Scientist: The target is a ParB/Sulfiredoxin domain-containing protein, possibly just one domain of it. Where would a binder sit?

Colleague: On a mostly helical surface with adjoining loops. Nothing here has been made or tested; structures and outcomes alike are computed.

Scientist: This is the target: MSITSAAVDLITLINGLKVPVGSLGMTRQSMPQIDDDKLDRFIDELAERQIDMSEETVNVSELRLMQAEINKHKIWALMRVLRSKKGLRPIIITRDDYVLDGSHRMVAKLNKGPRTKIKVIRINMNALALVRMINSDRHSFGVRYRSYSGKELDGEG

And this is the starting minibinder, our first baseline: MPTPSSQRLNELRSELYDFLRANGGGALVEAFEQAAEDDDDEKVDRVFAQQLSFVVIERAKQAR

Co-folded model of the target and the binder:
């Protein structure tokens, strides 16, 4: 078997991974990121603002993306580690089914099977309103923003 | 082109990982998965490219 042919097949297969339709078009740099050690703070801030949250089981195929960009190599890697601590971290969604946290884990689970059911934390606020609120007070929520590979932006995180 | 089956994707992953581990590249498997767990997109992309480069170089050595 030619390993070069297998490498081309793998690249083609990874590029063919399914991604949900209907993103809000947000760049990865505009998405709030919740580090593992900030998750409780994020939840507490929502509770202080009297925003309801619920644990639910949903079909992964019902979920929608906020961000336009998905790193398919990351999805490929995550599909092997879905049972790790990071892979088992709850996915956080909005009232209108958009994924706030866990987009790549959601897409990885979708590619394991579109009938997959997942446990989520649903925030009772629509995606655009929620993101605006977080962005207006990102320090209180404990979120950070990332730079994306391929941008020529000195010192920006 | 239609999305290939999960079975074919899993087969190719196993072939890649088996080759890496058998030829001294096992650390690239762990680094790739760790980069994804660390949410480090730049490292994910870099390590994936390193995996493929390793395969090309190692196959060329074995063909000599």
């Amino acid at each position: 078997m030619s390993i070069t042919s297998a490498a081309v097949d793998l690249i083609t297969l990874i590029n063919g991974l399914k991604v949900p339709v209907g993103s809000l078009g947000m760049t990865r740099q505009s998405m709030p990121q919740i580090d593992d050690d900030k998750l409780d703070r994020f939840i507490d801030e929502l509770a202080e603002r009297q925003i309801d949250m619920s644990e639910e089981t949903v079909n992964v195929s019902e979920l929608r993306l906020m961000q336009a960009e998905i790193n398919k190599h990351k999805i490929w890697a995550l599909m092997r580690v879905l049972r790790s601590k990071k892979g088992l971290r709850p996915i956080i969604i909005t009232r209108d089914d958009y994924v706030l946290d866990g987009s790549h884990r959601m897409v990885a689970k979708l590619n394991k099977g579109p009938r997959t059911k997942i446990k989520v934390i649903r925030i009772n606020m629509n995606a655009l309103a929620l993101v605006r609120m977080i962005n207006s007070d990102r320090h209180s929520f404990g979120v950070r923003y990332r730079s994306y590979s391929g941008k020529e932006l000195d010192g920006e995180g | 082109m239609p999305t290939p089956s999960s079975q074919r994707l899993n087969e190719l992953r196993s072939e890649l990982y088996d080759f890496l581990r058998a030829n001294g590249g096992g650390a690239l498997v762990e680094a790739f998965e760790q980069a994804a767990e660390d949410d480090d997109d730049e490292k994910v992309d870099r390590v994936f490219a390193q995996q493929l480069s390793f395969v090309v170089i190692e196959r060329a050595k074995q063909a000599r």

What does the binder edit Glu15Asp, in helix 1, do?

Colleague: The starting design has no reliable placement, so Glu15 has no known partner. Predicted binding is essentially unchanged. Asp15 keeps the charge and makes no consistent target contact, and the baseline stays.

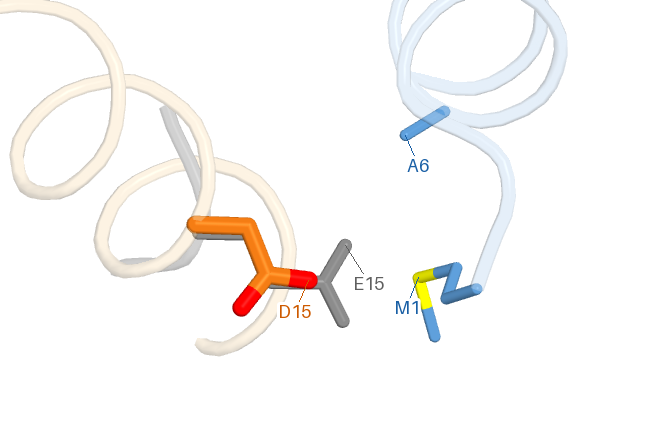
Glu15Asp near target Met1 and Ala6, with the old side chain gray, the new one orange and target residues blue. Throughout, dashed lines are the polar contacts of just the one model drawn; the discussion ignores those that don't recur across predictions.

Scientist: And Asn10Asp, in the same helix?

Colleague: Asn10 likewise has no known partner. Predicted affinity rises sharply, making this the baseline. The binder now has a defined placement, with Asp10 grazing target Lys112. Charge attraction may help, though so faint a contact hardly explains the gain.

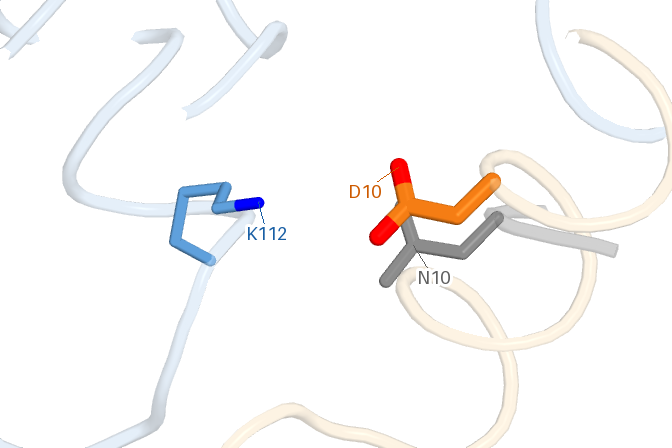
Asn10Asp beside target Lys112.

Scientist: What about Leu12Ile/Asp45Arg?

Colleague: Leu12 rests against target Ala6, Asp9 and Leu10, while Asp45, in helix 3, hydrogen-bonds to target Asn71 and His73. The variant comes out far behind in the prediction, with no reliable placement. Altered branching or the charge reversal could be responsible.

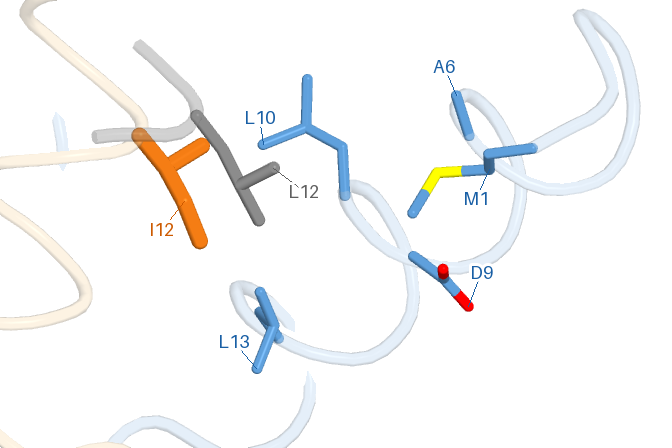
Leu12Ile with target Ala6, Asp9 and Leu10.

Scientist: How does Thr3Asn/Arg13Met fare?

Colleague: Thr3, in the opening loop, makes a backbone-to-backbone hydrogen bond with target Lys112. Arg13 lies against target Trp76 and Arg80 and hydrogen-bonds to the Trp76 backbone. Computed binding goes down steeply, and the placement becomes uncertain. Methionine's side chain cannot donate that bond, but neither edit is isolated.

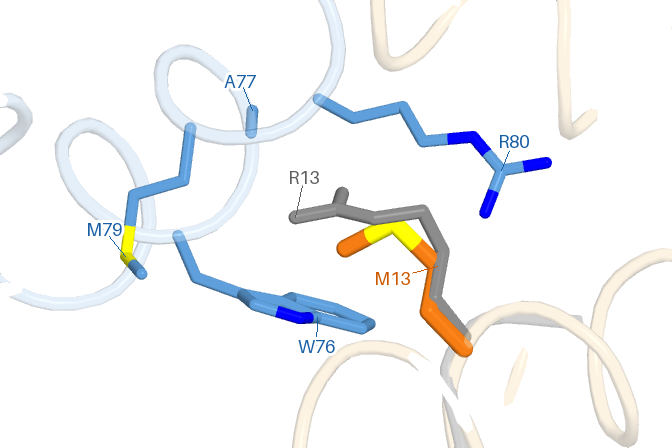
Arg13Met near target Trp76 and Arg80.

Scientist: Take Leu9Phe/Phe19Ile, both in helix 1.

Colleague: Leu9 contacts target Leu13 and Trp76, and Phe19 contacts target Ile3. This is a poorer predicted binder. Phe9 additionally reaches target Leu10, Ile14, Leu17 and Met79, and Ile19 retains Ile3, but binder Phe48 loses target Ile11. The ring may be crowding its neighbors.

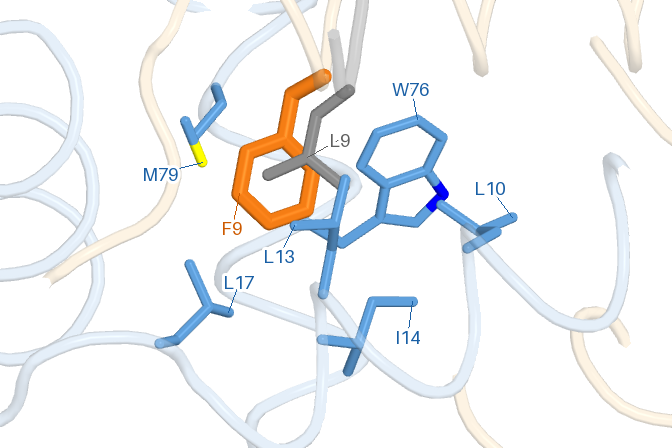
Leu9Phe among target Leu10, Leu13, Ile14, Leu17, Trp76 and Met79.

Scientist: And Leu9Arg/Glu42Asp?

Colleague: Besides replacing Leu9, this shortens Glu42 in helix 3, which brushes target Ser149. Predicted affinity falls. Arg9 touches target Leu13, Leu17 and Trp76, Asp42 has no lasting partner, and binder Phe48 loses target Leu10 and Trp76. A charge probably suits this greasy patch poorly.

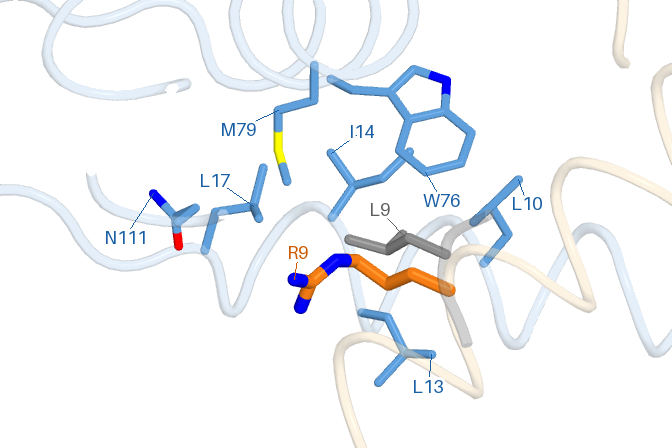
Leu9Arg near target Leu13, Leu17 and Trp76.

Scientist: What happens with Val44Glu/Asp45Ala?

Colleague: Val44 sits against target His73 and Lys74, next to Asp45's bonds with Asn71 and His73. The predicted loss is large, and the binder no longer settles in one place. Alanine cannot make those bonds, and glutamate replaces a compact nonpolar contact; either could matter.

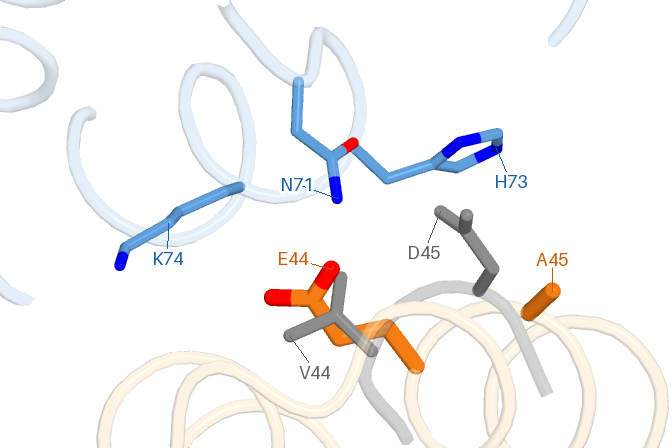
Val44Glu/Asp45Ala with target Asn71, His73 and Lys74.

Scientist: How about Leu9Glu/Glu33Asp?

Colleague: Leu9 has its nonpolar patch, and Glu33, in helix 2, forms a salt bridge with target Arg80. Computed binding drops heavily, leaving no dependable placement. Burying an acid is likely costly, and the shorter aspartate may also miss Arg80.

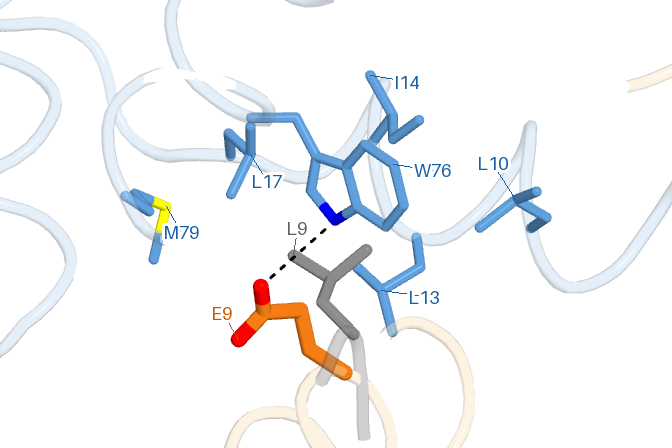
Leu9Glu near target Leu13 and Trp76.

Scientist: And Arg13Leu/Asp45Ser?

Colleague: Arg13 bonds to the target's Trp76 backbone, and Asp45 to its Asn71 and His73. This is a much poorer predicted binder, with an unresolved placement. Every Asp45 replacement so far accompanies a large loss, suggesting it matters, though it never changes alone.

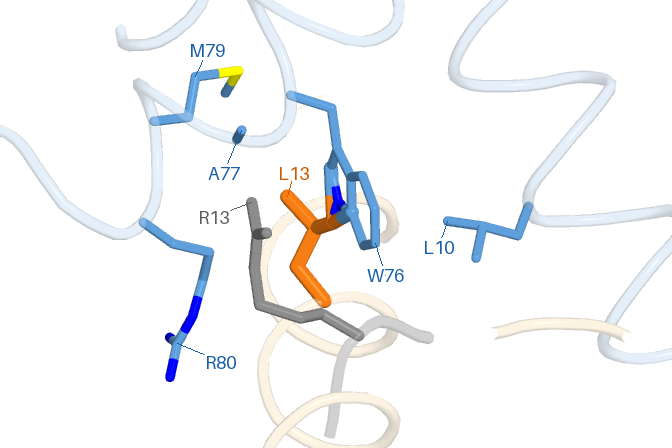
Arg13Leu near target Trp76 and Arg80.

Scientist: What does Leu9Ile do by itself?

Colleague: It swaps the leucine touching target Leu13 and Trp76 for an isomer. Predicted affinity falls sharply. Ile9 keeps only Leu13, binder Phe48 loses target Leu10, and binder Tyr17 settles against Trp76. Shape apparently matters here: isoleucine branches closer to the backbone and is less comfortable in a helix.

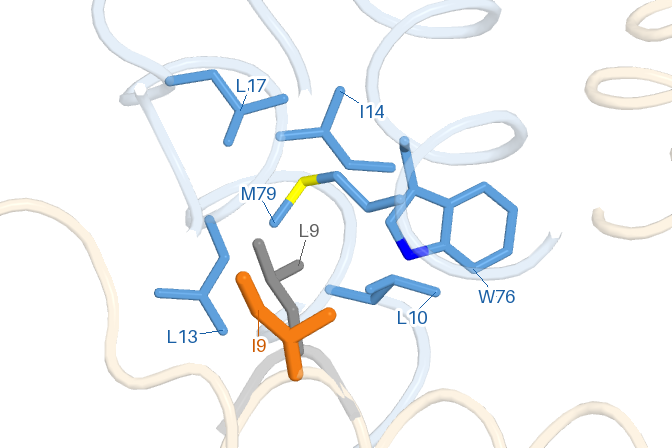
Leu9Ile with target Leu13 and Trp76.

Scientist: And Leu9Ile/Phe32Tyr?

Colleague: That also adds a hydroxyl to Phe32, which lies in helix 2 against target Trp76 and Ala77. It comes out far behind in the prediction, without a clear placement. Leu9Ile alone already gives a large predicted loss, so this says little about tyrosine.

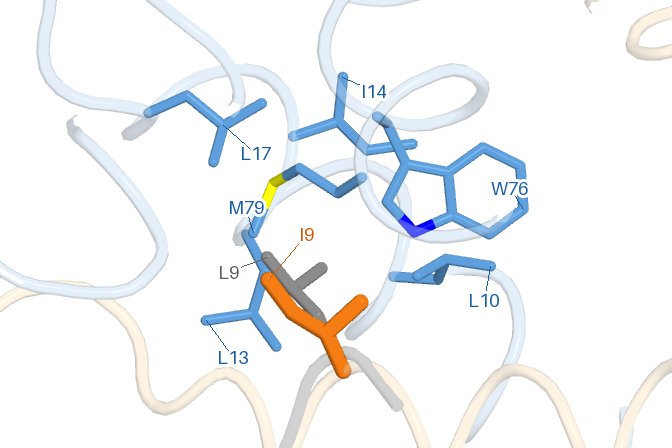
Leu9Ile near target Leu13, Trp76 and Met79.

Scientist: What about Glu42Tyr/Leu52Tyr, in helix 3?

Colleague: Glu42 skims target Ser149, and Leu52 contacts target Ile11. Computed binding goes down a long way. Tyr42 lies against target Tyr148 and Ser149, Tyr52 adds target Ala7, and binder Pro4 gains target Leu13, Gly16 and Leu17. However, binder Leu9 loses Trp76 and binder Phe48 loses Leu10, so the rings may shift the central packing.

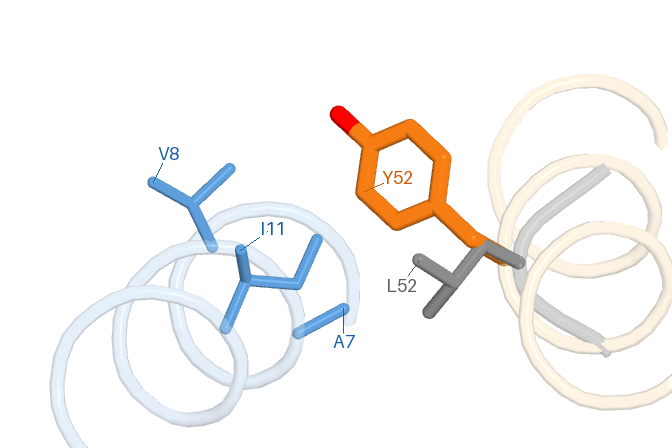
Leu52Tyr with target Ala7 and Ile11.

Scientist: And Leu9Met/Phe19Thr?

Colleague: These replace the binder's contacts with target Leu13 and Trp76, and with Ile3, respectively. The result is a predicted loss. Met9 keeps both partners and adds target Leu17, while Thr19 has no stable contact. Uncovering Ile3 is a plausible cause, though methionine may contribute.

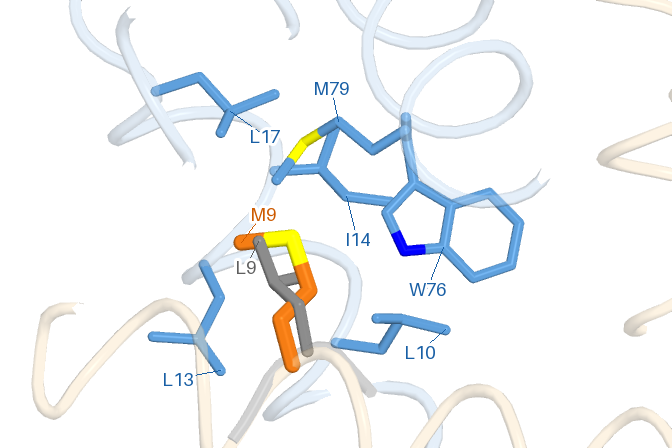
Leu9Met with target Leu13, Leu17 and Trp76.

Scientist: How does Ala36Leu do?

Colleague: Ala36, in helix 2, touches target Leu78. Predicted affinity holds about level, so the baseline stays. Leu36 meets target Lys74 and Ala77 instead. Binder Leu9 and Glu37 gain contacts while binder Val44 and Phe48 lose some, which may cancel out.

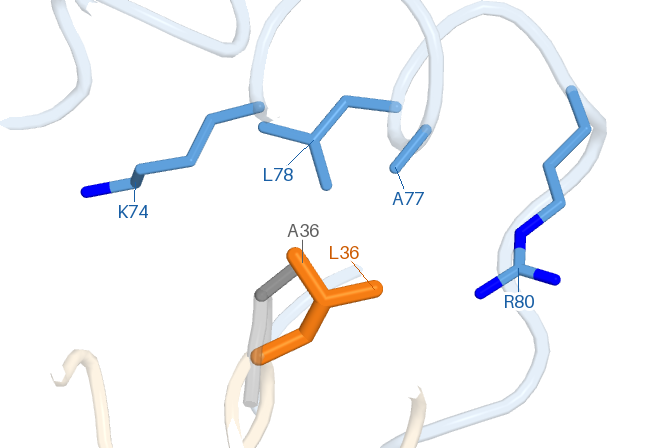
Ala36Leu with target Lys74, Ala77 and Leu78.

Scientist: And Asp41Glu?

Colleague: Asp41, in helix 3, forms salt bridges with target Arg28 and Lys74. The variant comes out behind in the prediction. Glu41 keeps both bridges and adds packing against target Asn71 and Lys74, so contacts don't explain it. The longer side chain may simply cost more to hold still.

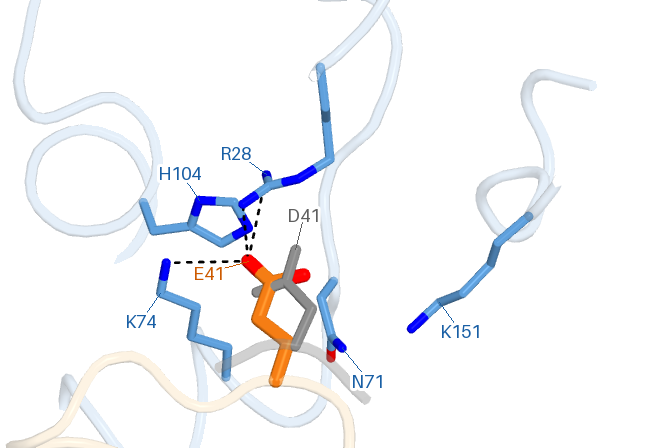
Asp41Glu with target Arg28, Asn71 and Lys74.

Scientist: What does Tyr17Trp do?

Colleague: Tyr17, in helix 1, only lightly touches target Trp76 and Arg80. Predicted affinity plunges, and the placement is lost. Perhaps the larger ring does not fit between the two proteins.

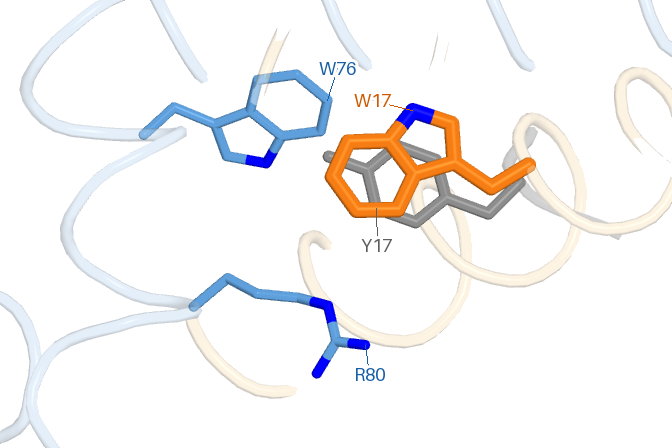
Tyr17Trp near target Trp76 and Arg80.

Scientist: What about Arg13Gly/Leu16Ile?

Colleague: Arg13 lies on target Trp76 and Arg80 and bonds to the Trp76 backbone; Leu16 grazes target Ile3, Leu10 and Trp76. The predicted gain is large, and this becomes the baseline. Gly13 makes only faint contacts, while Ile16 packs against target Ile3, Ala6 and Ala7. Binder Asp10 and Ser14 gain hydrogen bonds to target Arg80, although binder Arg8 loses its salt bridge with target Asp9 and binder Phe48 loses Leu10. Removing bulk and positive charge beside Arg80 may let the helix approach, which would fit methionine and leucine not helping, but neither edit gets sole credit.

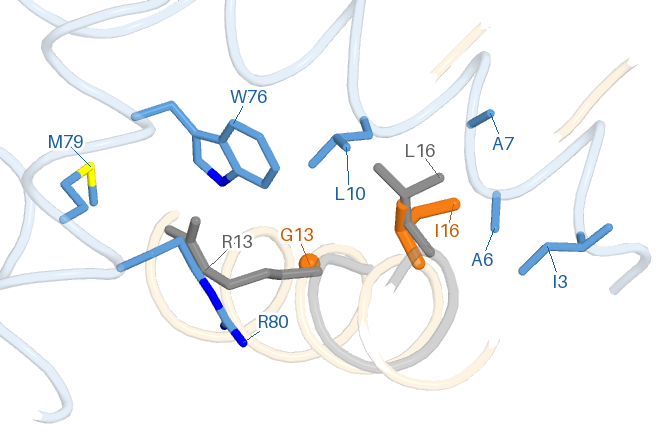
Arg13Gly/Leu16Ile with target Ile3, Ala6, Ala7, Trp76 and Arg80.

Scientist: And Ser14Asp/Gln51Met?

Colleague: Ser14 hydrogen-bonds to target Arg80, and Gln51, in helix 3, brushes target Trp76. Computed binding goes up, giving a new baseline. Asp14 forms salt bridges with target Arg80 and Arg83, while Met51 remains marginal. Binder Arg8 regains target Asp9, binder Asp10 bridges to Lys112, and binder Leu9 loses Trp76. Charge pairing is the likelier explanation, though it is not isolated.

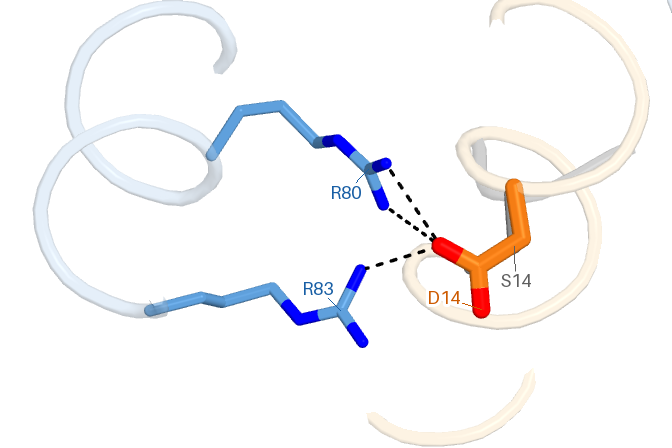
Ser14Asp with target Arg80 and Arg83.

Scientist: Which design is best overall?

Colleague: That one, carrying Asn10Asp, Arg13Gly, Ser14Asp, Leu16Ile and Gln51Met. It is a far better predicted binder than the start, with a confidently modelled interface.

Its sequence is: MPTPSSQRLDELGDEIYDFLRANGGGALVEAFEQAAEDDDDEKVDRVFAQMLSFVVIERAKQAR

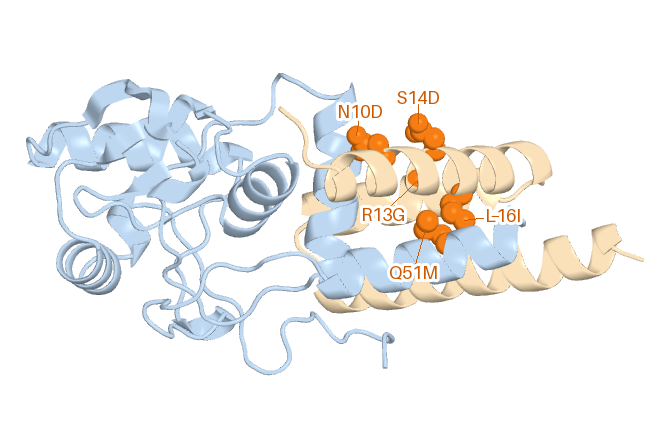
The final complex, with the target pale blue, the binder pale orange and side chains that differ from the start as orange spheres.

Scientist: So what does this target want?

Colleague: The predictions favor a nonpolar center flanked by acids. Binder Leu9, Leu12, Ile16, Phe19, Phe48 and Leu52 cover the target's first helix, including Ile3, Leu10, Ile11 and Leu13. Binder Phe32, Val44 and Phe48 cover target His73, Lys74, Trp76 and Ala77.

Around them, binder Asp10 and Asp14 meet target Lys112, Arg80 and Arg83. Binder Glu37 pairs with target Lys85, binder Asp39 and Asp41 with the cluster of Arg28, Lys74 and Arg146, and binder Asp45 with Asn71 and His73. Glycine at binder position 13 is favored together with isoleucine at 16.

The predictions argue against isoleucine at binder position 9, tryptophan at 17 and glutamate at 41. Less certainly, since those edits came paired, they discourage charges at 9, replacing Asp45 or Phe19, and tyrosines at 42 and 52. Added contacts alone do not assure a predicted gain.